# Side-chain changes in a minibinder against a UPF0033 domain protein

The target is a UPF0033 domain-containing protein from Alphaproteobacteria.

Target sequence: MAMTKSFRSWENNMDEPWVVHDLTGLKCPLMSIMLERKIAEKADLYIQVISDAALAEIDIPMTLKKCGYVVVDHWGQKPQYFRAEMSDFPKVDASHGCDS

Starting minibinder: PSLPISDEIKKLFKENVKTSPGMRKMLELLSKKNGISPEEASEKVAQYFMESMYIENGGNEEQAEKEMIETIKEDPDILKDVAKLVLRLQ

Folding the sequences together gives this model.
Amino acid sequence: MAMTKSFRSWENNMDEPWVVHDLTGLKCPLMSIMLERKIAEKADLYIQVISDAALAEIDIPMTLKKCGYVVVDHWGQKPQYFRAEMSDFPKVDASHGCDS
Amino acid sequence: PSLPISDEIKKLFKENVKTSPGMRKMLELLSKKNGISPEEASEKVAQYFMESMYIENGGNEEQAEKEMIETIKEDPDILKDVAKLVLRLQ
């Protein structure tokens, strides 16, 4: 029961509107710059970032945090997948380090 | 900070600094934040870019340099954005 319940908990959250930013084929630092630009154009509440860059595991979480997001899921390998939610504290201190 | 920065890359950076107010602004901010000269700030940006390209190209220095040069020539405005990224990593 618990194992079945836990396995499917992610499927129960699949209804949330994850806006996909597919950055596959981009290498750092260009990959990180493009992510910042996409967030600056529209800072969606729930985003999914996809990357096959060698530095993605370091640079994507760091970039997302600077842009006011909390990374809530990370899986895969070539490509890697990151899900992030806008912080619960959208105050002046979370004033979008990315600037728009 | 051990990867060599070629003379061609140094030239591209110098030309960009002359023609890009955005790059000059980012180097000024990086210089102030780290207590270094704008020239030293430019060197930090170049080193970060080259190190990133080196890792992305599987440790192939020649390919990394080639792709870095091509990227800068195709979109010189990329340099102020790399400088902004370096500034944010401080």
């Amino acid at each position: 029961m618990a194992m079945t319940k836990s396995f499917r908990s992610w499927e129960n959250n699949m209804d949330e509107p994850w806006v996909v930013h597919d950055l596959t084929g981009l290498k750092c630092p260009l990959m990180s710059i493009m992510l910042e630009r996409k967030i600056a154009e529209k800072a969606d509440l729930y985003i999914q970032v996809i990357s096959d860059a060698a530095l993605a595991e370091i640079d994507i979480p760091m970039t997302l945090k600077k842009c006011g997001y909390v990374v809530v899921d990370h899986w895969g390998q070539k490509p890697q997948y990151f899900r992030a939610e806008m912080s619960d504290f959208p105050k002046v201190d979370a004033s979008h380090g990315c600037d728009s | 900070p051990s990867l060599p920065i070629s003379d061609e890359i140094k030239k591209l950076f110098k030309e960009n600094v002359k023609t890009s107010p955005g790059m000059r602004k980012m180097l000024e901010l990086l210089s102030k934040k780290n207590g270094i000269s704008p020239e030293e700030a430019s060197e930090k940006v170049a080193q970060y870019f080259m190190e990133s390209m080196y890792i992305e190209n599987g440790g192939n220095e020649e390919q990394a340099e080639k792709e870095m040069i091509e990227t800068i020539k195709e979109d010189p405005d990329i340099l102020k954005d790399v400088a902004k990224l370096v500034l944010r990593l401080q």

Every structure and effect described here is computed, and none has been measured in the laboratory.

## 1. Glu56Asp, Lys84Arg, Arg88Lys and Leu89Gln

Weaker binding is computed for Glu56Asp with Lys84Arg, Arg88Lys and Leu89Gln, and the mutant has no reliable pose. In the parent, here the starting design, Glu56 of helix 3 hydrogen-bonds to the backbone of target Cys28, Ala54 and Leu55. Aspartate, one carbon shorter, may fall short of them. However, binder Arg88 and Leu89 also make contacts, with target Lys66 and Cys98 and with Met62 respectively, so no single change can be blamed.

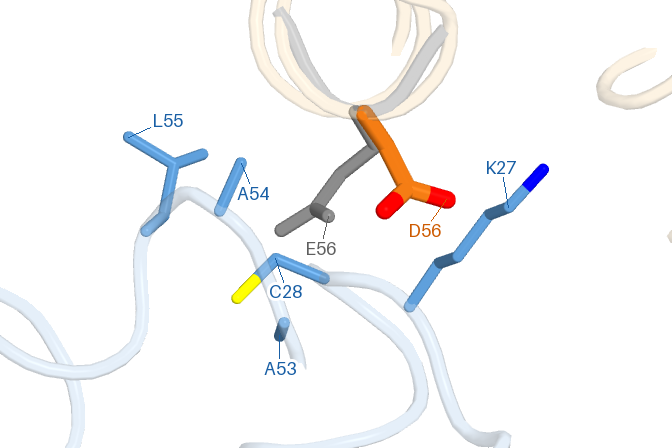
Glu56Asp laid onto the parent's pose near target Lys27, Cys28, Ala53, Ala54 and Leu55, with the old side chain gray, the new one orange and target residues blue. These views use one predicted model apiece and draw its polar contacts as dashes; the text follows the consensus of the predictions, so the two can differ.

## 2. Lys84Ile

If the binder takes on Lys84Ile, its engagement with the target will likely be impaired. Lys84, in helix 5, only grazes target Asp99, yet the mutant cannot be placed with confidence. The lost positive charge may matter, but so faint a contact does not explain the result.

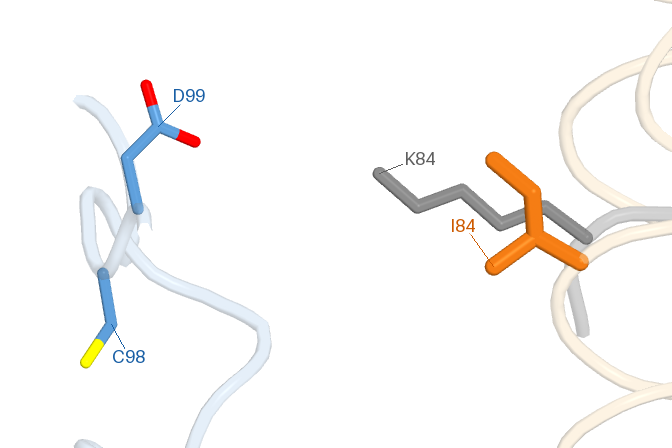
Lys84Ile beside target Cys98 and Asp99.

## 3. Ser52Asn

The Ser52Asn mutant is a keeper, predicted to bind better. Serine at this helix 3 position packs only against target Cys28, whereas asparagine also reaches Pro29 and Leu55. Elsewhere, binder Thr71 gains contact with target Leu30, and binder Arg88 with target Lys66. The larger side chain probably fills space that serine leaves empty. This mutant becomes the parent.

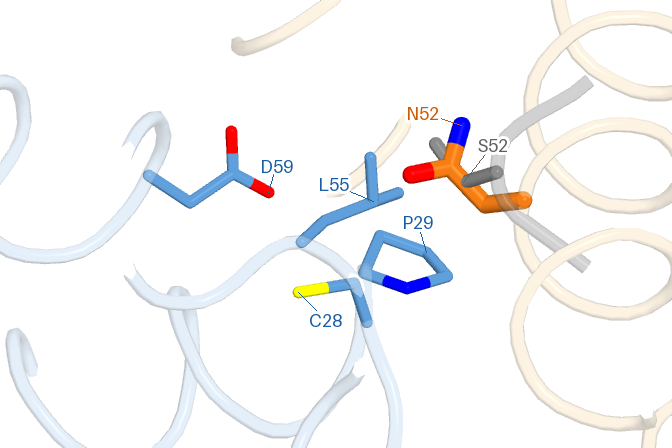
Ser52Asn with target Cys28, Pro29, Leu55 and Asp59.

## 4. Asn57His

Much weaker binding is computed for Asn57His. The parent's Asn57, in helix 3, lies against target Lys27 and hydrogen-bonds to it. No dependable pose emerges with histidine, whose bulkier ring may be unable to reproduce the geometry of the amide.

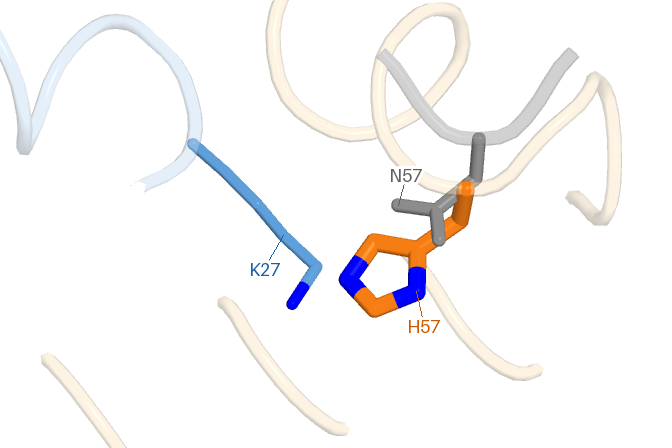
Asn57His beside target Lys27.

## 5. Phe49Met, Glu56Lys, Glu67Arg and Leu85Ala

With Phe49Met, Glu56Lys, Glu67Arg and Leu85Ala, engagement will likely be severely impaired. The parent's Glu56 and Glu67 both touch target Lys27, the latter through a salt bridge, so reversing their charges plausibly brings repulsion. The mutant also loses the ring that rests on target Pro29 and the leucine that meets target Ile33. Its placement is uncertain, and these effects cannot be separated.

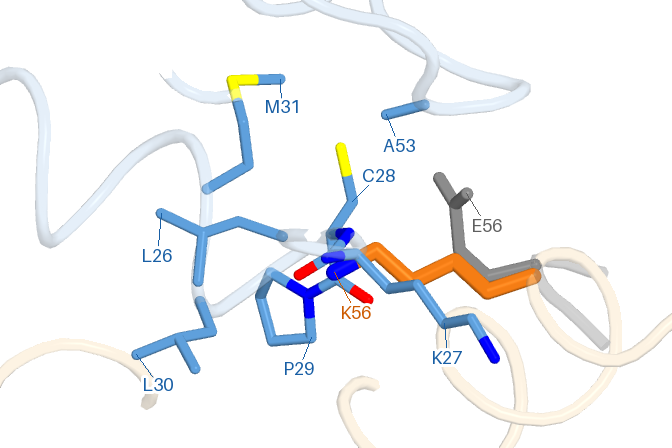
Glu56Lys laid onto the parent's pose, near target Leu26 to Met31 and Ala53.

## 6. Asn52Leu, Glu67Tyr, Thr71Ile and Asp81Leu

The mutant combining Asn52Leu, Glu67Tyr, Thr71Ile and Asp81Leu is dropped, with far poorer predicted binding and no trustworthy pose. All four changes make polar positions more hydrophobic. Two remove the acids behind salt bridges, from binder Glu67 to target Lys27 and from binder Asp81 to target Arg37. Those losses are a reasonable explanation, although altered packing at binder positions 52 and 71 could contribute.

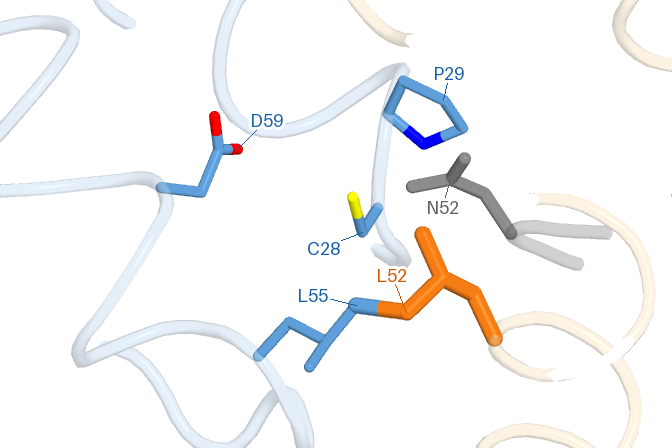
Asn52Leu with target Cys28, Pro29, Leu55 and Asp59.

## 7. Tyr48Met, Phe49Tyr, Glu67Tyr and Arg88Lys

Binding is computed to weaken greatly with Tyr48Met, Phe49Tyr, Glu67Tyr and Arg88Lys. In the parent, Phe49 sits on target Pro29, which Tyr48 just brushes, and Arg88 pairs with target Glu36 while lying near the like-charged Lys66. The mutant has no well-defined pose. Tyrosine at binder position 67 again rules out the salt bridge to target Lys27, a possible but unisolated cause.

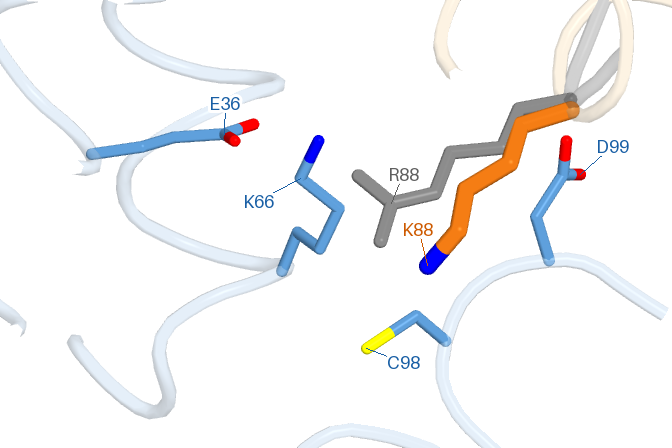
Arg88Lys laid onto the parent's pose, with target Glu36, Lys66, Cys98 and Asp99.

## 8. Ile78Gln

If the binder takes on Ile78Gln, its engagement will likely be greatly impaired. Ile78, in helix 5, packs against Leu30 and Ile33, a hydrophobic patch on a target helix. Glutamine yields no reliable pose, presumably because a polar amide is costly to bury against these side chains.

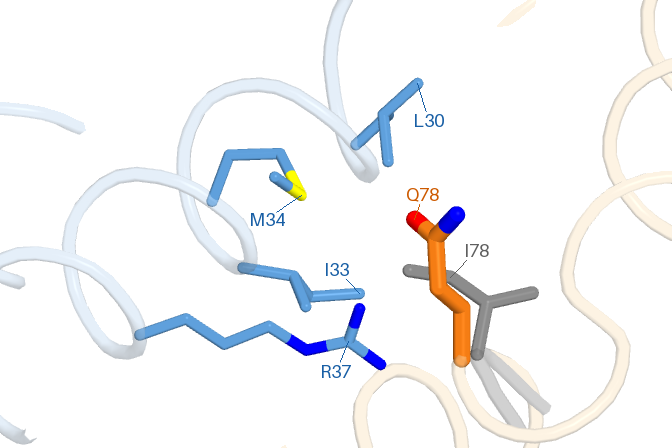
Ile78Gln facing target Leu30, Ile33, Met34 and Arg37.

## 9. Asn57Ser

The Asn57Ser mutant is set aside, as it is predicted to bind far worse. It cannot be positioned with confidence, and serine may be too short to keep the hydrogen bond to target Lys27. Since both a larger and a smaller polar residue fare badly, asparagine's particular reach and shape seem to matter.

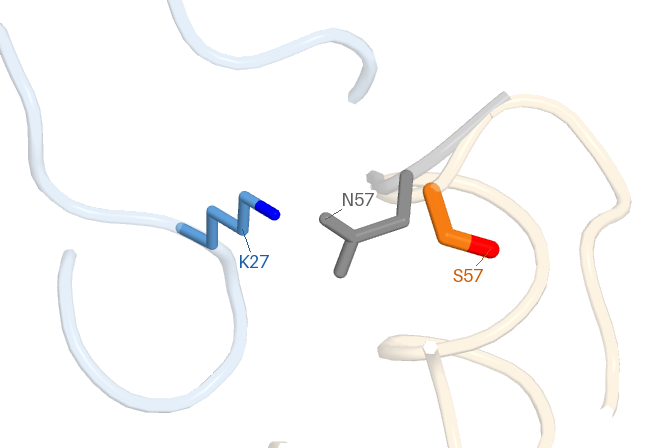
Asn57Ser beside target Lys27.

## 10. Leu85Arg

Much tighter binding is computed for Leu85Arg. The leucine, in helix 5, packs against target Ile33. Arginine instead lies against target Ser32, forms salt bridges with Glu36 and Asp59, and hydrogen-bonds to Thr63. Its long chain and branched, charged tip appear to satisfy polar groups that leucine cannot use. Binder Tyr48 also settles onto target Pro29, while binder Arg88 loses its packing against target Lys66. This mutant is the new parent.

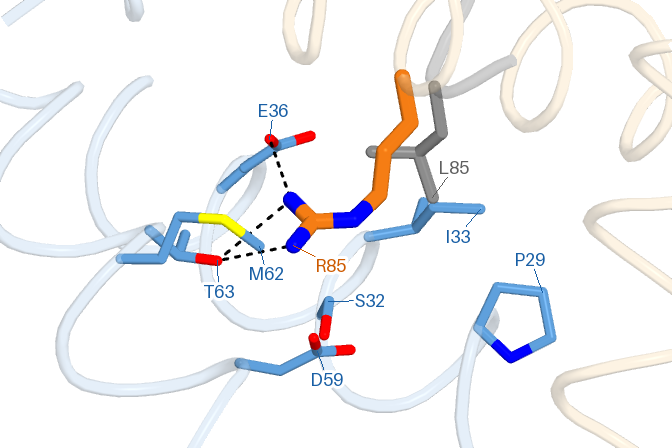
Leu85Arg among target Ser32, Ile33, Glu36, Asp59 and Thr63.

## 11. Leu79Ala, Lys84Arg, Arg88Glu and Leu89Met

With Leu79Ala, Lys84Arg, Arg88Glu and Leu89Met, engagement will likely be enhanced, and all four changes are carried forward. Arg84 forms a salt bridge with target Glu36, where the lysine had no steady contact. Position 88 gives up its own bridge to that residue, and the new glutamate packs against target Lys66, although it lies close to the like-charged Glu36. Met89 loses leucine's contact with target Met62, and position 79 has no steady target contact in either form.

Elsewhere, binder Asp75 gains a salt bridge to target Arg37 and binder Glu67 packs against target Lys27, while binder Tyr48 and Arg85 lose their packing against target Pro29 and Ser32, respectively. The rearranged charges may underlie the gain, but no change is tested alone.

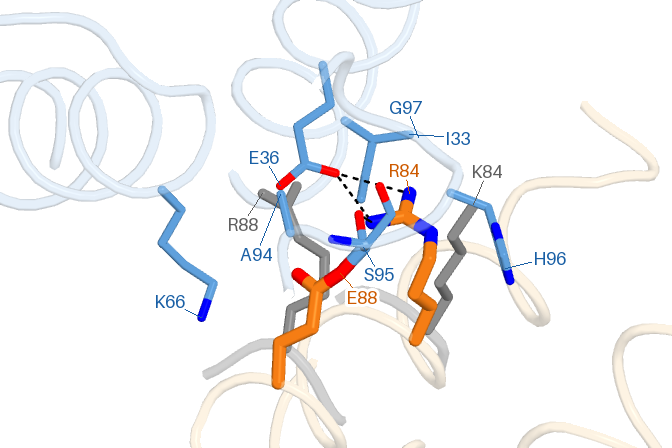
Arg88Glu and Lys84Arg with target Ile33, Glu36, Lys66 and Ala94 to Gly97.

## 12. Arg84Tyr

The Arg84Tyr mutant is dropped, with much worse predicted binding. The salt bridge to target Glu36 disappears, and tyrosine merely skims target His96 and Gly97. Packing is also lost from binder Glu67, Thr71 and Ile78 to target Lys27, Leu30 and Ile33, respectively. Arginine may therefore help seat the wider interface.

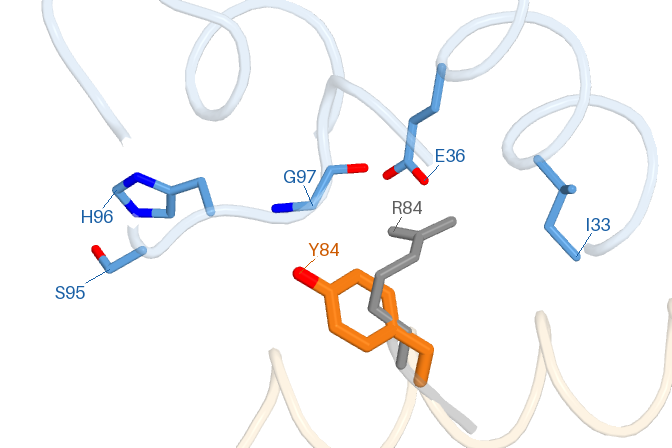
Arg84Tyr with target Ile33, Glu36, Ser95, His96 and Gly97.

## 13. Val17Ile, Asn52Ser, Glu67Asp and Arg85Tyr

Far weaker binding is computed for Val17Ile with Asn52Ser, Glu67Asp and Arg85Tyr. Tyr85 rests on target Ser32, without arginine's links to Ile33, Glu36 and Thr63. The shorter Asp67 loses hold of target Lys27, and Ser52 only grazes target Cys28 and Pro29. Binder Ile55 and Glu56 also lose packing along the target's Ala53 to Leu55 loop. Position 17 makes no steady target contact, so the other three changes are the likelier causes.

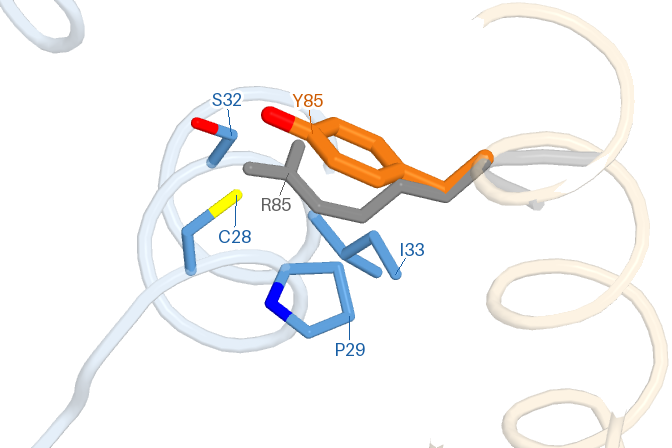
Arg85Tyr, with the parent laid onto the mutant's pose, near target Cys28, Pro29, Ser32 and Ile33.

## 14. Arg84Phe

If the binder takes on Arg84Phe, its engagement will likely be sharply impaired. Phenylalanine packs against target Ser95 and His96 but cannot pair with Glu36, and binder Glu67 and Thr71 again lose packing. Together with the tyrosine result, this suggests that aromatic contact with the target's tail is a poor substitute for the salt bridge.

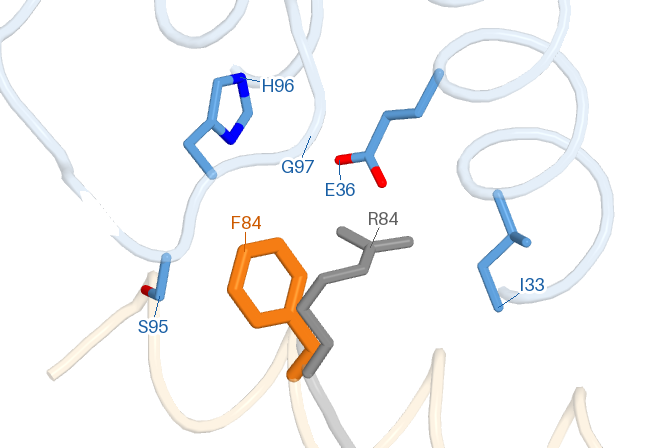
Arg84Phe with target Ile33, Glu36, Ser95, His96 and Gly97.

## 15. Phe49Leu

The Phe49Leu mutant is discarded, as it is expected to bind much worse. Leucine still meets target Pro29, binder Tyr48 joins it there, and binder Met53 reaches target Leu30. Only binder Val82 loses packing, against target Pro29. These contacts hardly explain so large an effect, though a flat aromatic ring may fit proline better than a branched chain does.

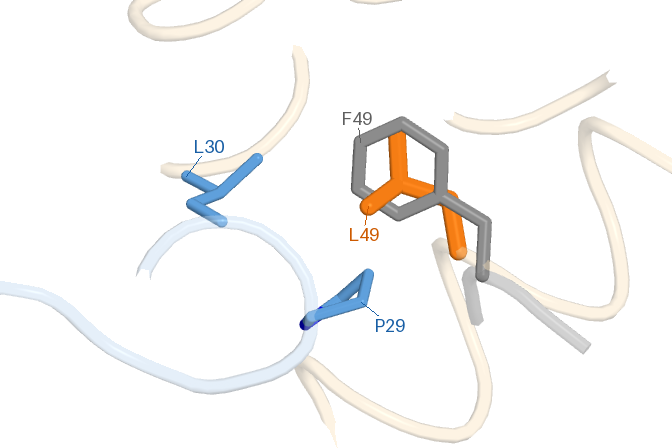
Phe49Leu beside target Pro29 and Leu30.

## 16. Phe49Met, Asn57Phe, Arg84Phe and Arg85Lys

Binding is computed to fall steeply with Phe49Met, Asn57Phe, Arg84Phe and Arg85Lys, and the pose is unresolved. The changes replace the ring on target Pro29, the amide bonded to Lys27 and both arginines paired with Glu36. Arg84Phe is already unfavorable alone, so this mutant cannot show whether lysine would serve at binder position 85.

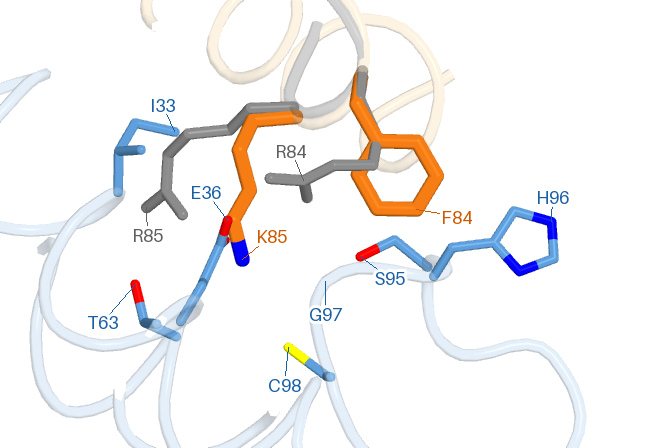
Arg85Lys and Arg84Phe laid onto the parent's pose, with target Ile33, Glu36, Thr63 and Ser95 to Cys98.

## 17. Glu67Gln

With Glu67Gln, engagement will likely be impaired. Glutamine at this helix 4 position still packs against target Lys27, but a neutral hydrogen bond replaces the salt bridge. Because the two side chains are nearly the same size, the loss points to the value of the negative charge.

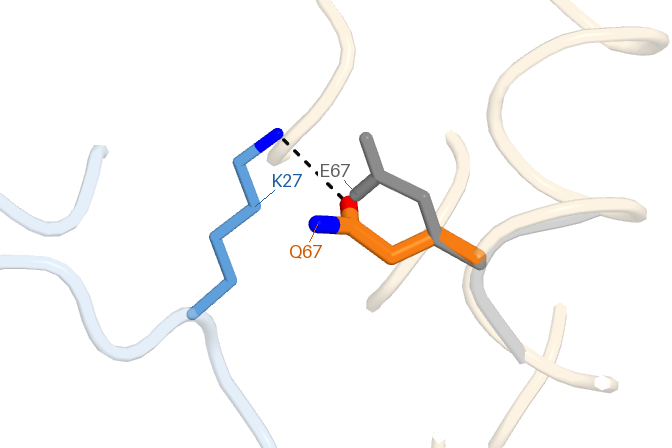
Glu67Gln beside target Lys27.

## What the predictions favor

The best design is mutant 11, which carries Ser52Asn, Leu79Ala, Lys84Arg, Leu85Arg, Arg88Glu and Leu89Met. Its interface is modelled with confidence, and it is predicted to bind far better than the starting design.

Final sequence: PSLPISDEIKKLFKENVKTSPGMRKMLELLSKKNGISPEEASEKVAQYFMENMYIENGGNEEQAEKEMIETIKEDPDIAKDVARRVLEMQ

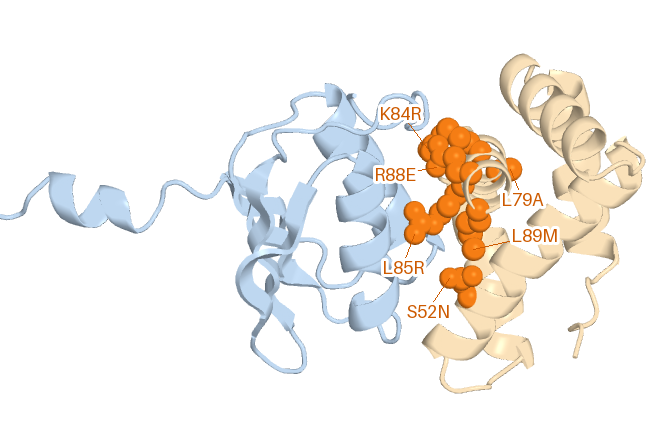
The final complex, with the target pale blue, the binder pale orange and side chains that differ from the start as orange spheres.

At the target's Lys27 to Pro29 loop, the predictions favor closely fitted side chains. Binder Asn57 and Glu67 give Lys27 an amide and a negative charge, Asn52 fills the space by Cys28, Pro29 and Leu55, and Phe49 covers Pro29. Binder Glu56 bonds to the target backbone nearby, although it is never changed alone.

Along the adjoining target helix, they favor hydrophobic contact bordered by complementary charge. Binder Ile78 covers target Leu30 and Ile33, with help from binder Thr71 and Val82. Binder Asp75 and Asp81 pair with target Arg37, while binder Arg84 and Arg85 both engage target Glu36, and Arg85 also reaches target Thr63.

The changes to avoid in the binder, on these predictions, are glutamine in the hydrophobic site at 78, leucine for the ring at 49, a larger or smaller replacement for Asn57, loss of the acid at 67, and an uncharged hydrophobic or aromatic residue at 84.